The target was YdhL, an Fe-S protein of the DUF1289 family from Comamonadaceae. Its binding site combined cysteine-rich loops with a neighboring helical surface bearing hydrophobic and positively charged side chains.

Target sequence: MTEQVDKPVELPVASPAPLAARTKQVRVTGAFAADYADIVPSPCVSLCKMNADRSHCIGCYRSIDEIRAWSKADTAERQQIWLQALGRAGLGTNGRPLLPTV

Starting minibinder, 91 residues: SSVKEEIRRNAEDLLRIVQEYGLSPEVIRKIIEYVERVRRLAERLPEGSESVRIALEMARDVAENLKKGRLDVLADAPHILMAIVTILEMD

A model of the two together, with the target as the first chain:
Amino acid sequence: MTEQVDKPVELPVASPAPLAARTKQVRVTGAFAADYADIVPSPCVSLCKMNADRSHCIGCYRSIDEIRAWSKADTAERQQIWLQALGRAGLGTNGRPLLPTV
Amino acid sequence: SSVKEEIRRNAEDLLRIVQEYGLSPEVIRKIIEYVERVRRLAERLPEGSESVRIALEMARDVAENLKKGRLDVLADAPHILMAIVTILEMD
């Protein structure tokens, strides 16, 4: 059964689902562990547009300042960038919502 | 076309390549090529605005890190180039 839903064309809207999936991939590497000492993988999900007020990316939820800082950031700083991005998306390091969902 | 428009085209082209093919050795060579191209274009931007200074700093930084063989920066490079585009659009 197919059904077409009429929707107006809208501005890009942030969605936590791509970051949730990326978080699960990165979690498998151990990158969120406190004793992790290797290179923290990027949260980039190739959705490289900012939201309407330019506070964060619609895909990875990083701010522009965090994207600027990424290449120079050490392991702990990259983990902090991840936690801030996840917080904006309402996600934990397991890629799941921080609050209960129905 | 303007230098900003050329930067945008190159950043969008690279993003499309990475989205379609992933990070193969051929795509890695493209990342390096496009980052250097954007850096060269950014050097031609008119001076004076803070947005231009930030964009040039980011372009130089990502290009320098790729020359050092920073593979962790490779994965973020398309995002860095699109952030440069966003900063320049604010100008």

All structures and changes in binding described here were computed from modelled interfaces, and none was measured.

The binder's fourth helix lay across the site, with helix 1 reaching target S46 and C48, and helix 3 meeting target R68 and S71. Each mutant was made from and compared with the reference, meaning the best design so far, initially the starting sequence.

The first mutant combined E57W and D61E in helix 3, and its predicted binding was weaker. In the reference, binder E57 formed a salt bridge with target R68, and binder D61 hydrogen-bonded to target S71. Tryptophan removed one negative charge and glutamate pushed the other farther out. The mutant could not be placed reliably on the target, and either substitution could have been responsible.

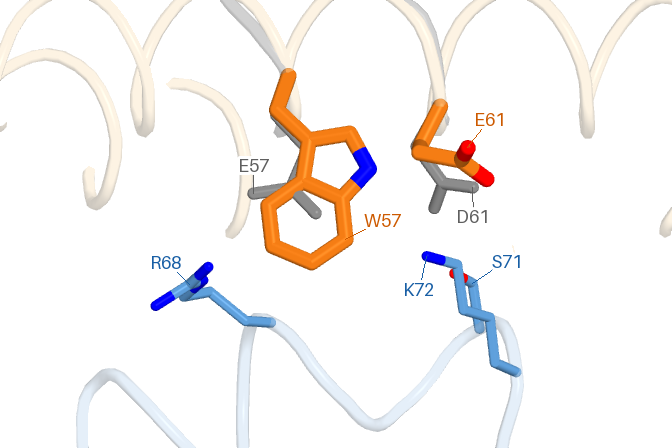
E57W and D61E are overlaid on the reference pose near target R68, S71 and K72, with old side chains gray, new ones orange and target residues blue. These views use one predicted model apiece and draw its polar contacts as dashes; the text follows the consensus of the predictions, so the two can differ.

With D61T alone, computed binding went down sharply. The aspartate that bonded to target S71 gave way to a neutral, beta-branched residue less suited to a helix. Either charge or shape may have mattered, but no dependable complex emerged to show which.

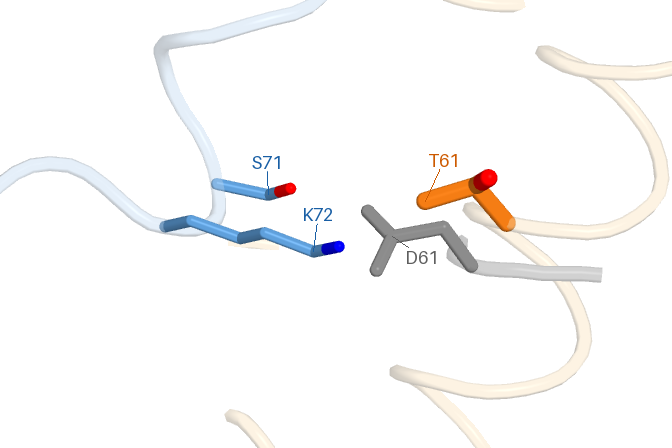
D61T is shown beside target S71 and K72.

The pair V3L and I87L was favored by the calculation and became the reference. Binder position 3, in helix 1, had no stable target contact before or after, while position 87, in helix 4, rested against target I64 with either side chain. These contacts did not explain the gain. Binder D61 even lost its hydrogen bond to target S71, suggesting that this bond was dispensable.

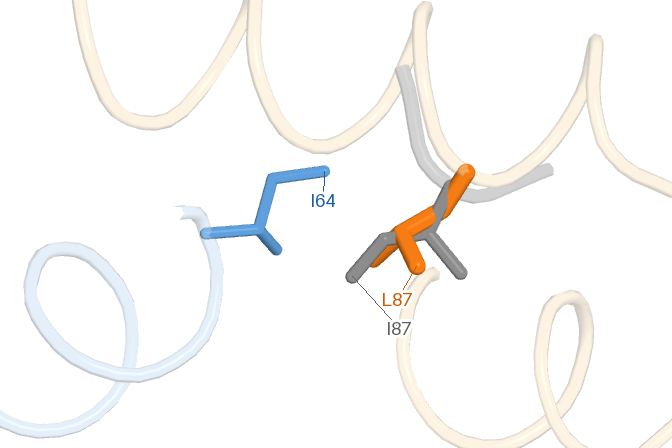
I87L is shown next to target I64.

H79L, in helix 4, made predicted binding stronger and was carried forward. Histidine had sat among target C44, C48, C57, C60 and I67, whereas leucine touched only C48, C57 and I67. Contacts from binder D76 to target W70 and from binder A83 to target I67 also disappeared. A compact side chain without a rigid ring may have fitted this largely nonpolar patch better, even while touching less of it.

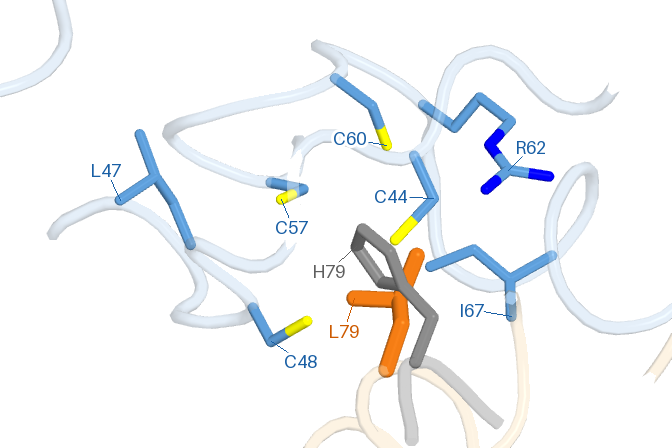
H79L is shown among target C44, C48, C57, C60 and I67.

A mutant with V73Q and T86S, both in helix 4, was expected to be a weaker binder. Glutamine stayed against target S71, as valine had. Threonine had lain against target M50, R54 and I64; serine kept M50, lost I64 and hydrogen-bonded to R54 through both backbone and side chain. The new bonds apparently did not repay the cost of the pair, perhaps because exposed polar groups already bond well to water.

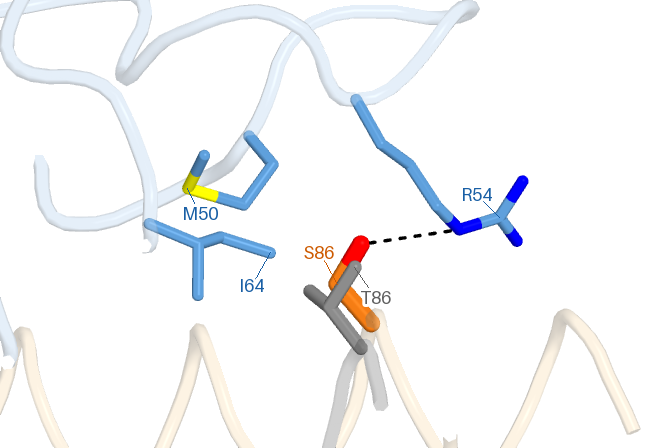
T86S is shown with target M50, R54 and I64.

R8E with T86A left computed binding essentially unchanged, and the reference stayed. Binder position 8, in helix 1, made no lasting target contact with either charge. Alanine at 86 retained target M50 and R54 but no longer reached I64. That contact therefore seemed to matter little, unless R8E masked its loss.

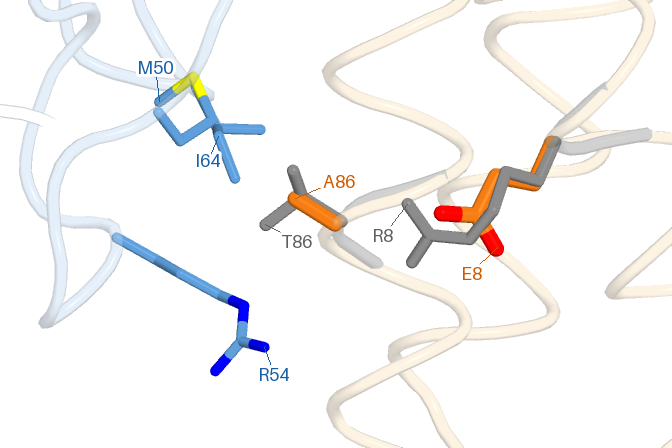
T86A and R8E are shown in a view that includes target M50, R54 and I64.

The helix 4 substitution D76W was strongly disfavored by the calculation. Aspartate had hydrogen-bonded to target S42 and formed a salt bridge with target R62. A bulky, neutral indole could not supply the same chemistry, which probably explained why the mutant had no convincing bound arrangement.

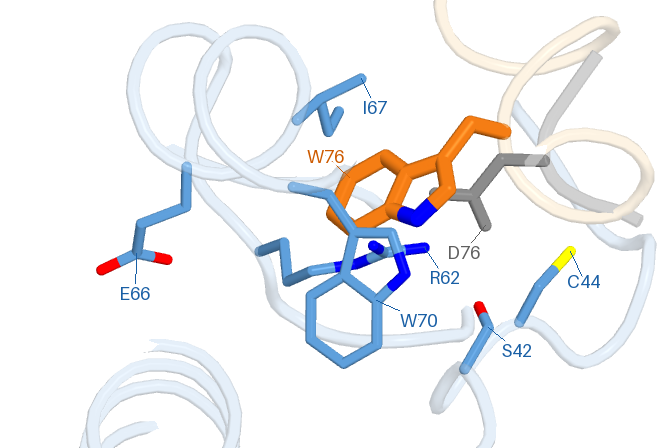
D76W is overlaid on the reference pose near target S42, R62 and W70.

Predicted binding held about level with L23F, which was not kept. Leucine, in the loop after helix 1, had no persistent target contact, and phenylalanine only grazed target S46. So marginal a touch presumably buried too little surface to help.

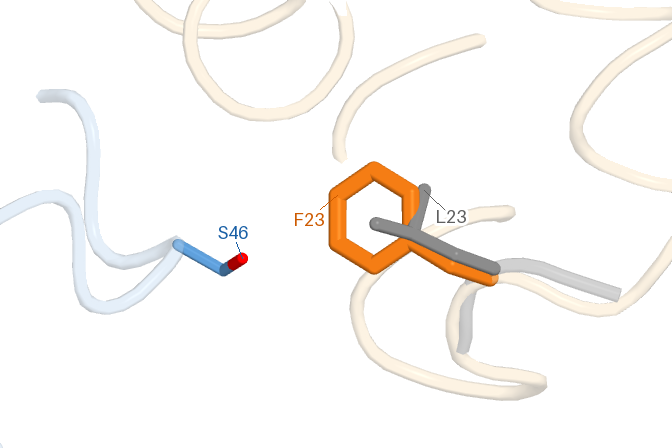
L23F is shown near target S46.

L79R made predicted binding much weaker. Leucine had nestled against target C48, C57 and I67, but the arginine mutant could not be positioned with confidence. Its long side chain may have crowded the patch while bringing a positive charge close to target R62.

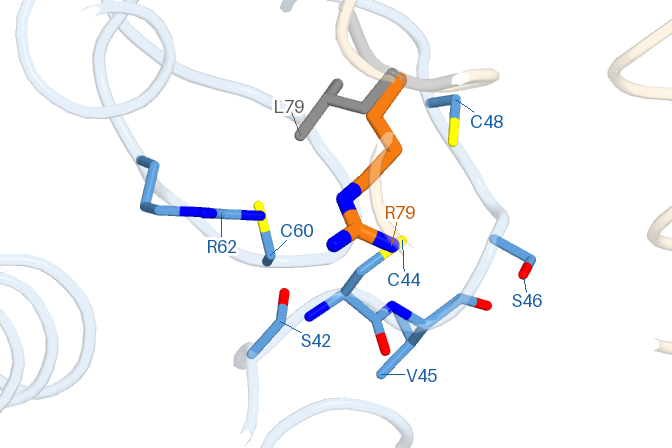
L79R is overlaid on the reference pose among target C44, C48, C60 and R62.

At the same position, L79Y sent computed binding far down. No trustworthy complex showed what replaced leucine's contacts with target C48, C57 and I67. Because tyrosine is uncharged, the two results together suggested limited room as a shared cause.

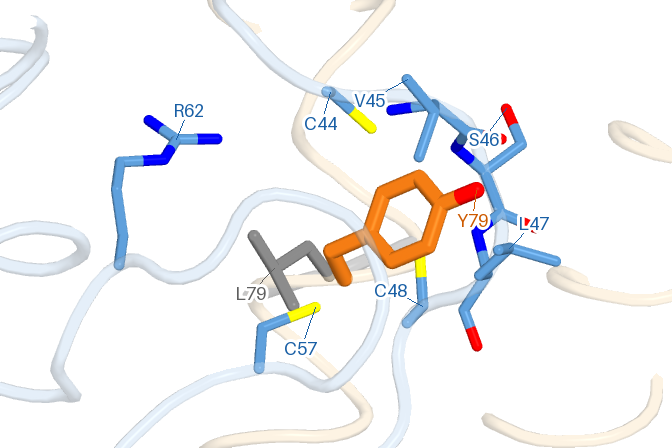
L79Y is overlaid on the reference pose among target C44, C48, C57 and R62.

The D72W mutant, altered early in helix 4, was expected to be a much weaker binder. Aspartate had touched target I39 and formed a salt bridge with target R78. Tryptophan spread over target I39, W70, S71 and R78 but gave up the charge pairing. Binder N65 and R70 also lost their hydrogen bonds to target S71. Broader contact apparently could not replace these polar interactions, even with binder R70 no longer near the like charge of target R78.

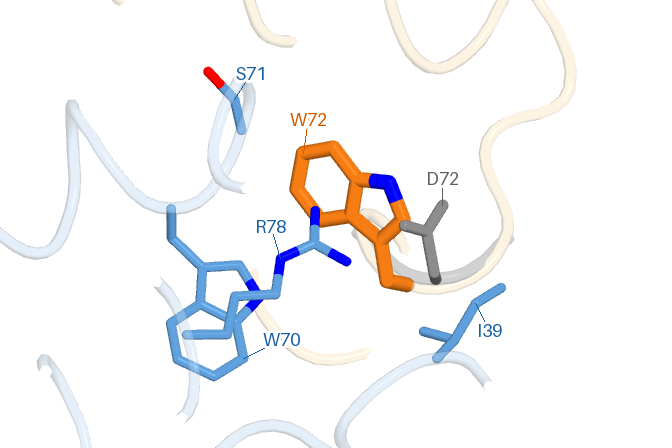
D72W is shown with target I39, W70, S71 and R78.

Together, Q19E, E57D and M58F were heavily disfavored by the calculation. Binder Q19, in helix 1, had hydrogen-bonded to the backbone of target S46, while binder E57 and M58 held target R68 through a salt bridge and packing. Glutamate lacks glutamine's hydrogen-bond donor, aspartate has a shorter reach, and phenylalanine is stiffer than methionine. The bound position was uncertain, and these possible costs could not be separated.

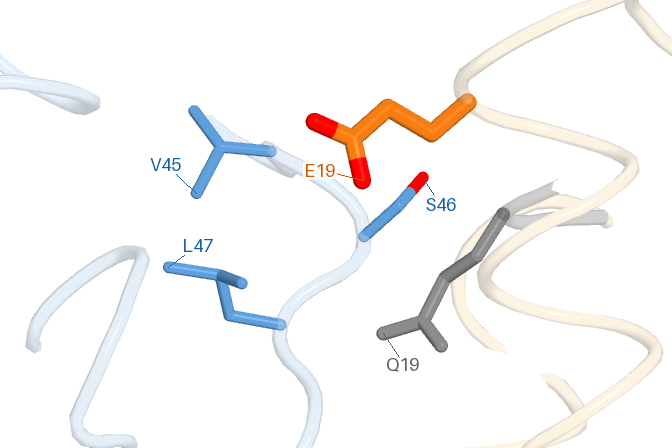
Q19E is overlaid on the reference pose beside target V45, S46 and L47.

Computed binding went down with D72E. Glutamate preserved the salt bridge to target R78 but lost aspartate's contact with target I39. The penalty was smaller than for tryptophan, suggesting that charge met part of this position's needs and a short side chain improved the fit.

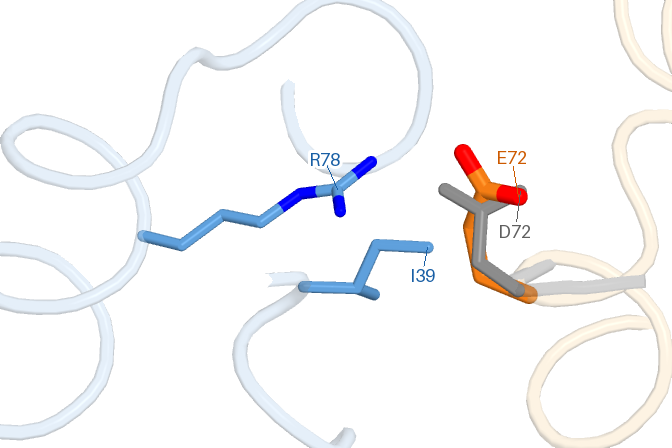
D72E is shown with target I39 and R78.

A mutant carrying I32P, L79Q and L87I had stronger predicted binding and became the reference. Binder position 32, in helix 2, remained without steady target contact, and the restored isoleucine at 87 still met target I64. Glutamine at 79 lost leucine's contact with target C57 but kept C48 and I67, adding a hydrogen bond to the C48 backbone. A slim, neutral amide plausibly suited this spot, although its contribution was not isolated. Elsewhere, binder L15 and D76 gained contact with target S46 and W70, respectively, and binder D61 replaced N65 in bonding to target S71.

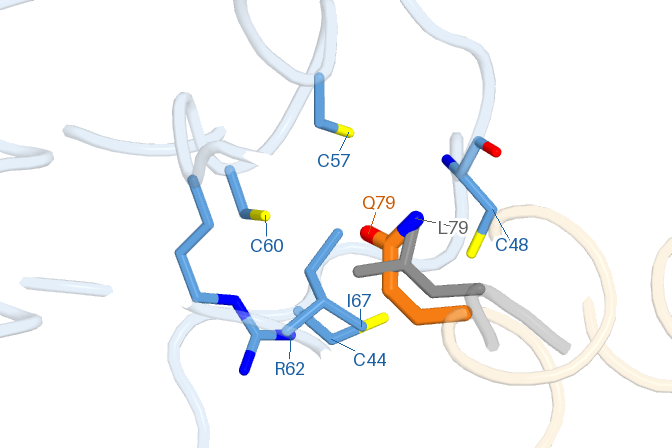
L79Q is shown among target C44, C48, C57, C60 and I67.

With V62L in helix 3, computed binding went up, and the substitution was retained. Neither valine nor leucine consistently touched the target, and binder D61 again lost its hydrogen bond to target S71. The contacts offered no explanation, though a change in the binder's internal packing was possible.

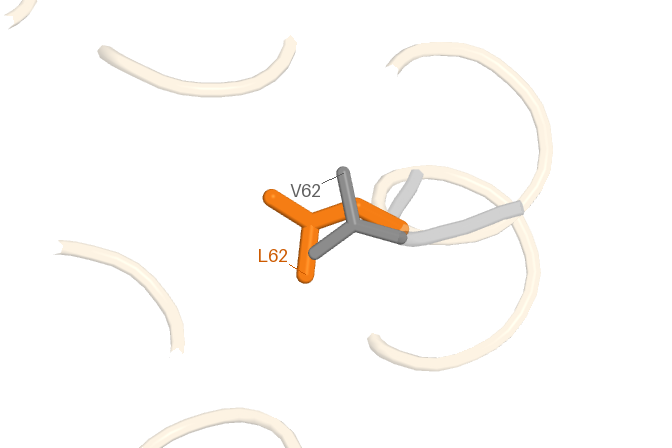
V62L is shown with no target residue close enough to be drawn.

The combination of Q19E, Y21R and E57D weakened predicted binding. Glutamate at 19 still touched target S46 but lost the backbone hydrogen bond, and aspartate at 57 lost the salt bridge to target R68. Binder position 21, in helix 1, had no stable contact in either form, while binder Q79 lost its bond to target C48. The missing donor and the shortened acid were plausible causes, though neither was tested alone.

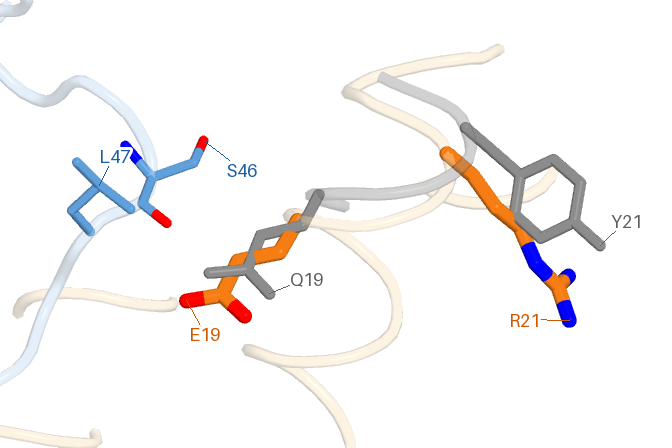
Q19E and Y21R are shown with target S46 and L47.

Q19Y, R70Y and P78I produced a steep fall in computed binding. In the reference, binder Q19 and the loop residue R70 bonded to the target backbone at S46 and S71, respectively, while binder P78 in helix 4 just brushed target C48. The tyrosines may have disrupted those bonds, but the mutant's placement was too uncertain to tell.

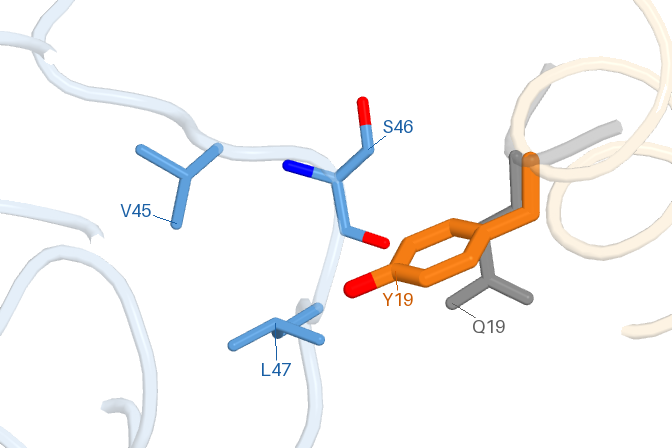
Q19Y is overlaid on the reference pose beside target V45, S46 and L47.

Pairing D61P with D76A gave a mutant expected to bind far more weakly, with no reliable model of its complex. Binder D61 had by now formed a salt bridge with target K72, and binder D76 engaged target S42, R62 and W70. Both carboxylates were removed, and proline may also have distorted helix 3.

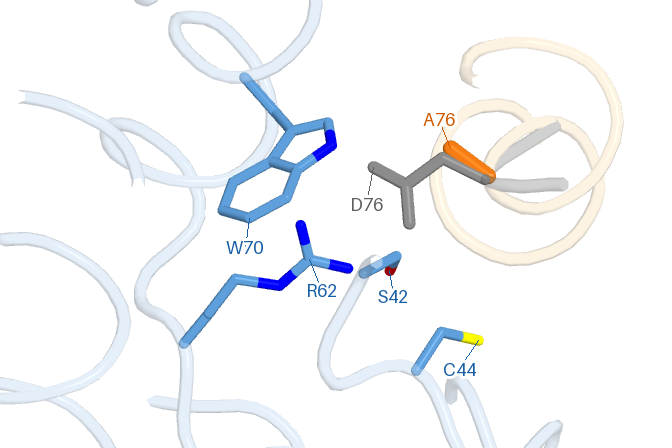
D76A is overlaid on the reference pose near target S42, R62 and W70.

Predicted binding was much weaker with D72I. Isoleucine kept the contact with target I39 but lost the salt bridge to target R78, the reverse of glutamate's trade. Binder L15 and Q19 also lost packing against target S46, and binder R70 lost its bond to target S71. A new hydrogen bond from binder Q79 to target R62 did not compensate. Across tryptophan, glutamate and isoleucine, losing the charge appeared to cost most.

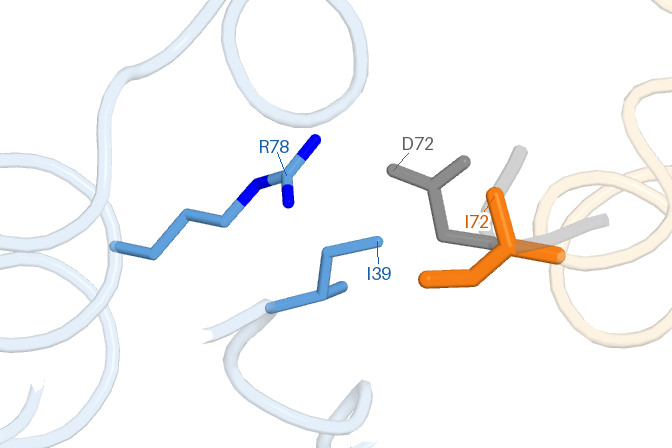
D72I is shown with target I39 and R78.

The best design overall was the reference established by V62L. It differed from the start by V3L, I32P, V62L and H79Q, had a confidently modelled interface, and was expected to be a much stronger binder.

Final sequence: SSLKEEIRRNAEDLLRIVQEYGLSPEVIRKIPEYVERVRRLAERLPEGSESVRIALEMARDLAENLKKGRLDVLADAPQILMAIVTILEMD

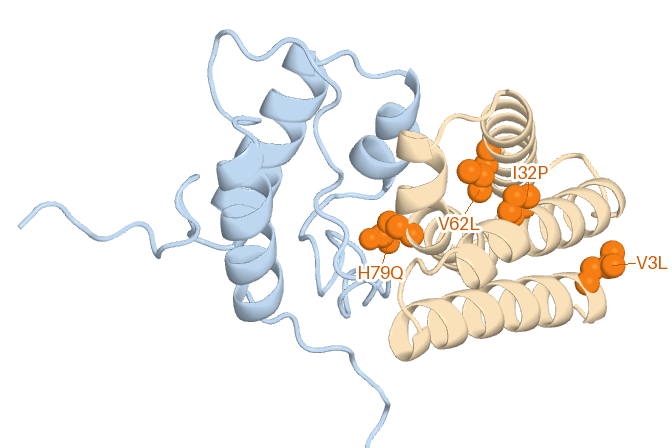
The final complex is shown with the target pale blue, the binder pale orange and the side chains changed by V3L, I32P, V62L and H79Q as orange spheres.

The predictions favored a binder whose fourth helix presented short acids, with D72 facing target R78 and I39, and D76 facing target R62 and S42. At binder position 79, against the target's cysteines, they favored a neutral side chain of moderate size: leucine or, alongside other substitutions, glutamine. Farther along, binder M82, T86, I87 and M90 covered target C48, M50, R54 and I64, with alanine apparently tolerated at 86 and leucine at 87.

Around that helix, the favored design used binder Q19 and R70 to hydrogen-bond to the target backbone, E57 and M58 to hold target R68, and D61 to pair with target K72, although of these only D61 was changed alone. Leucine at binder position 62 helped without steady target contact. The changes to avoid, by these predictions, were hydrophobic replacements for binder D72 or D76, a longer acid at 72, threonine at 61, and arginine or tyrosine at 79.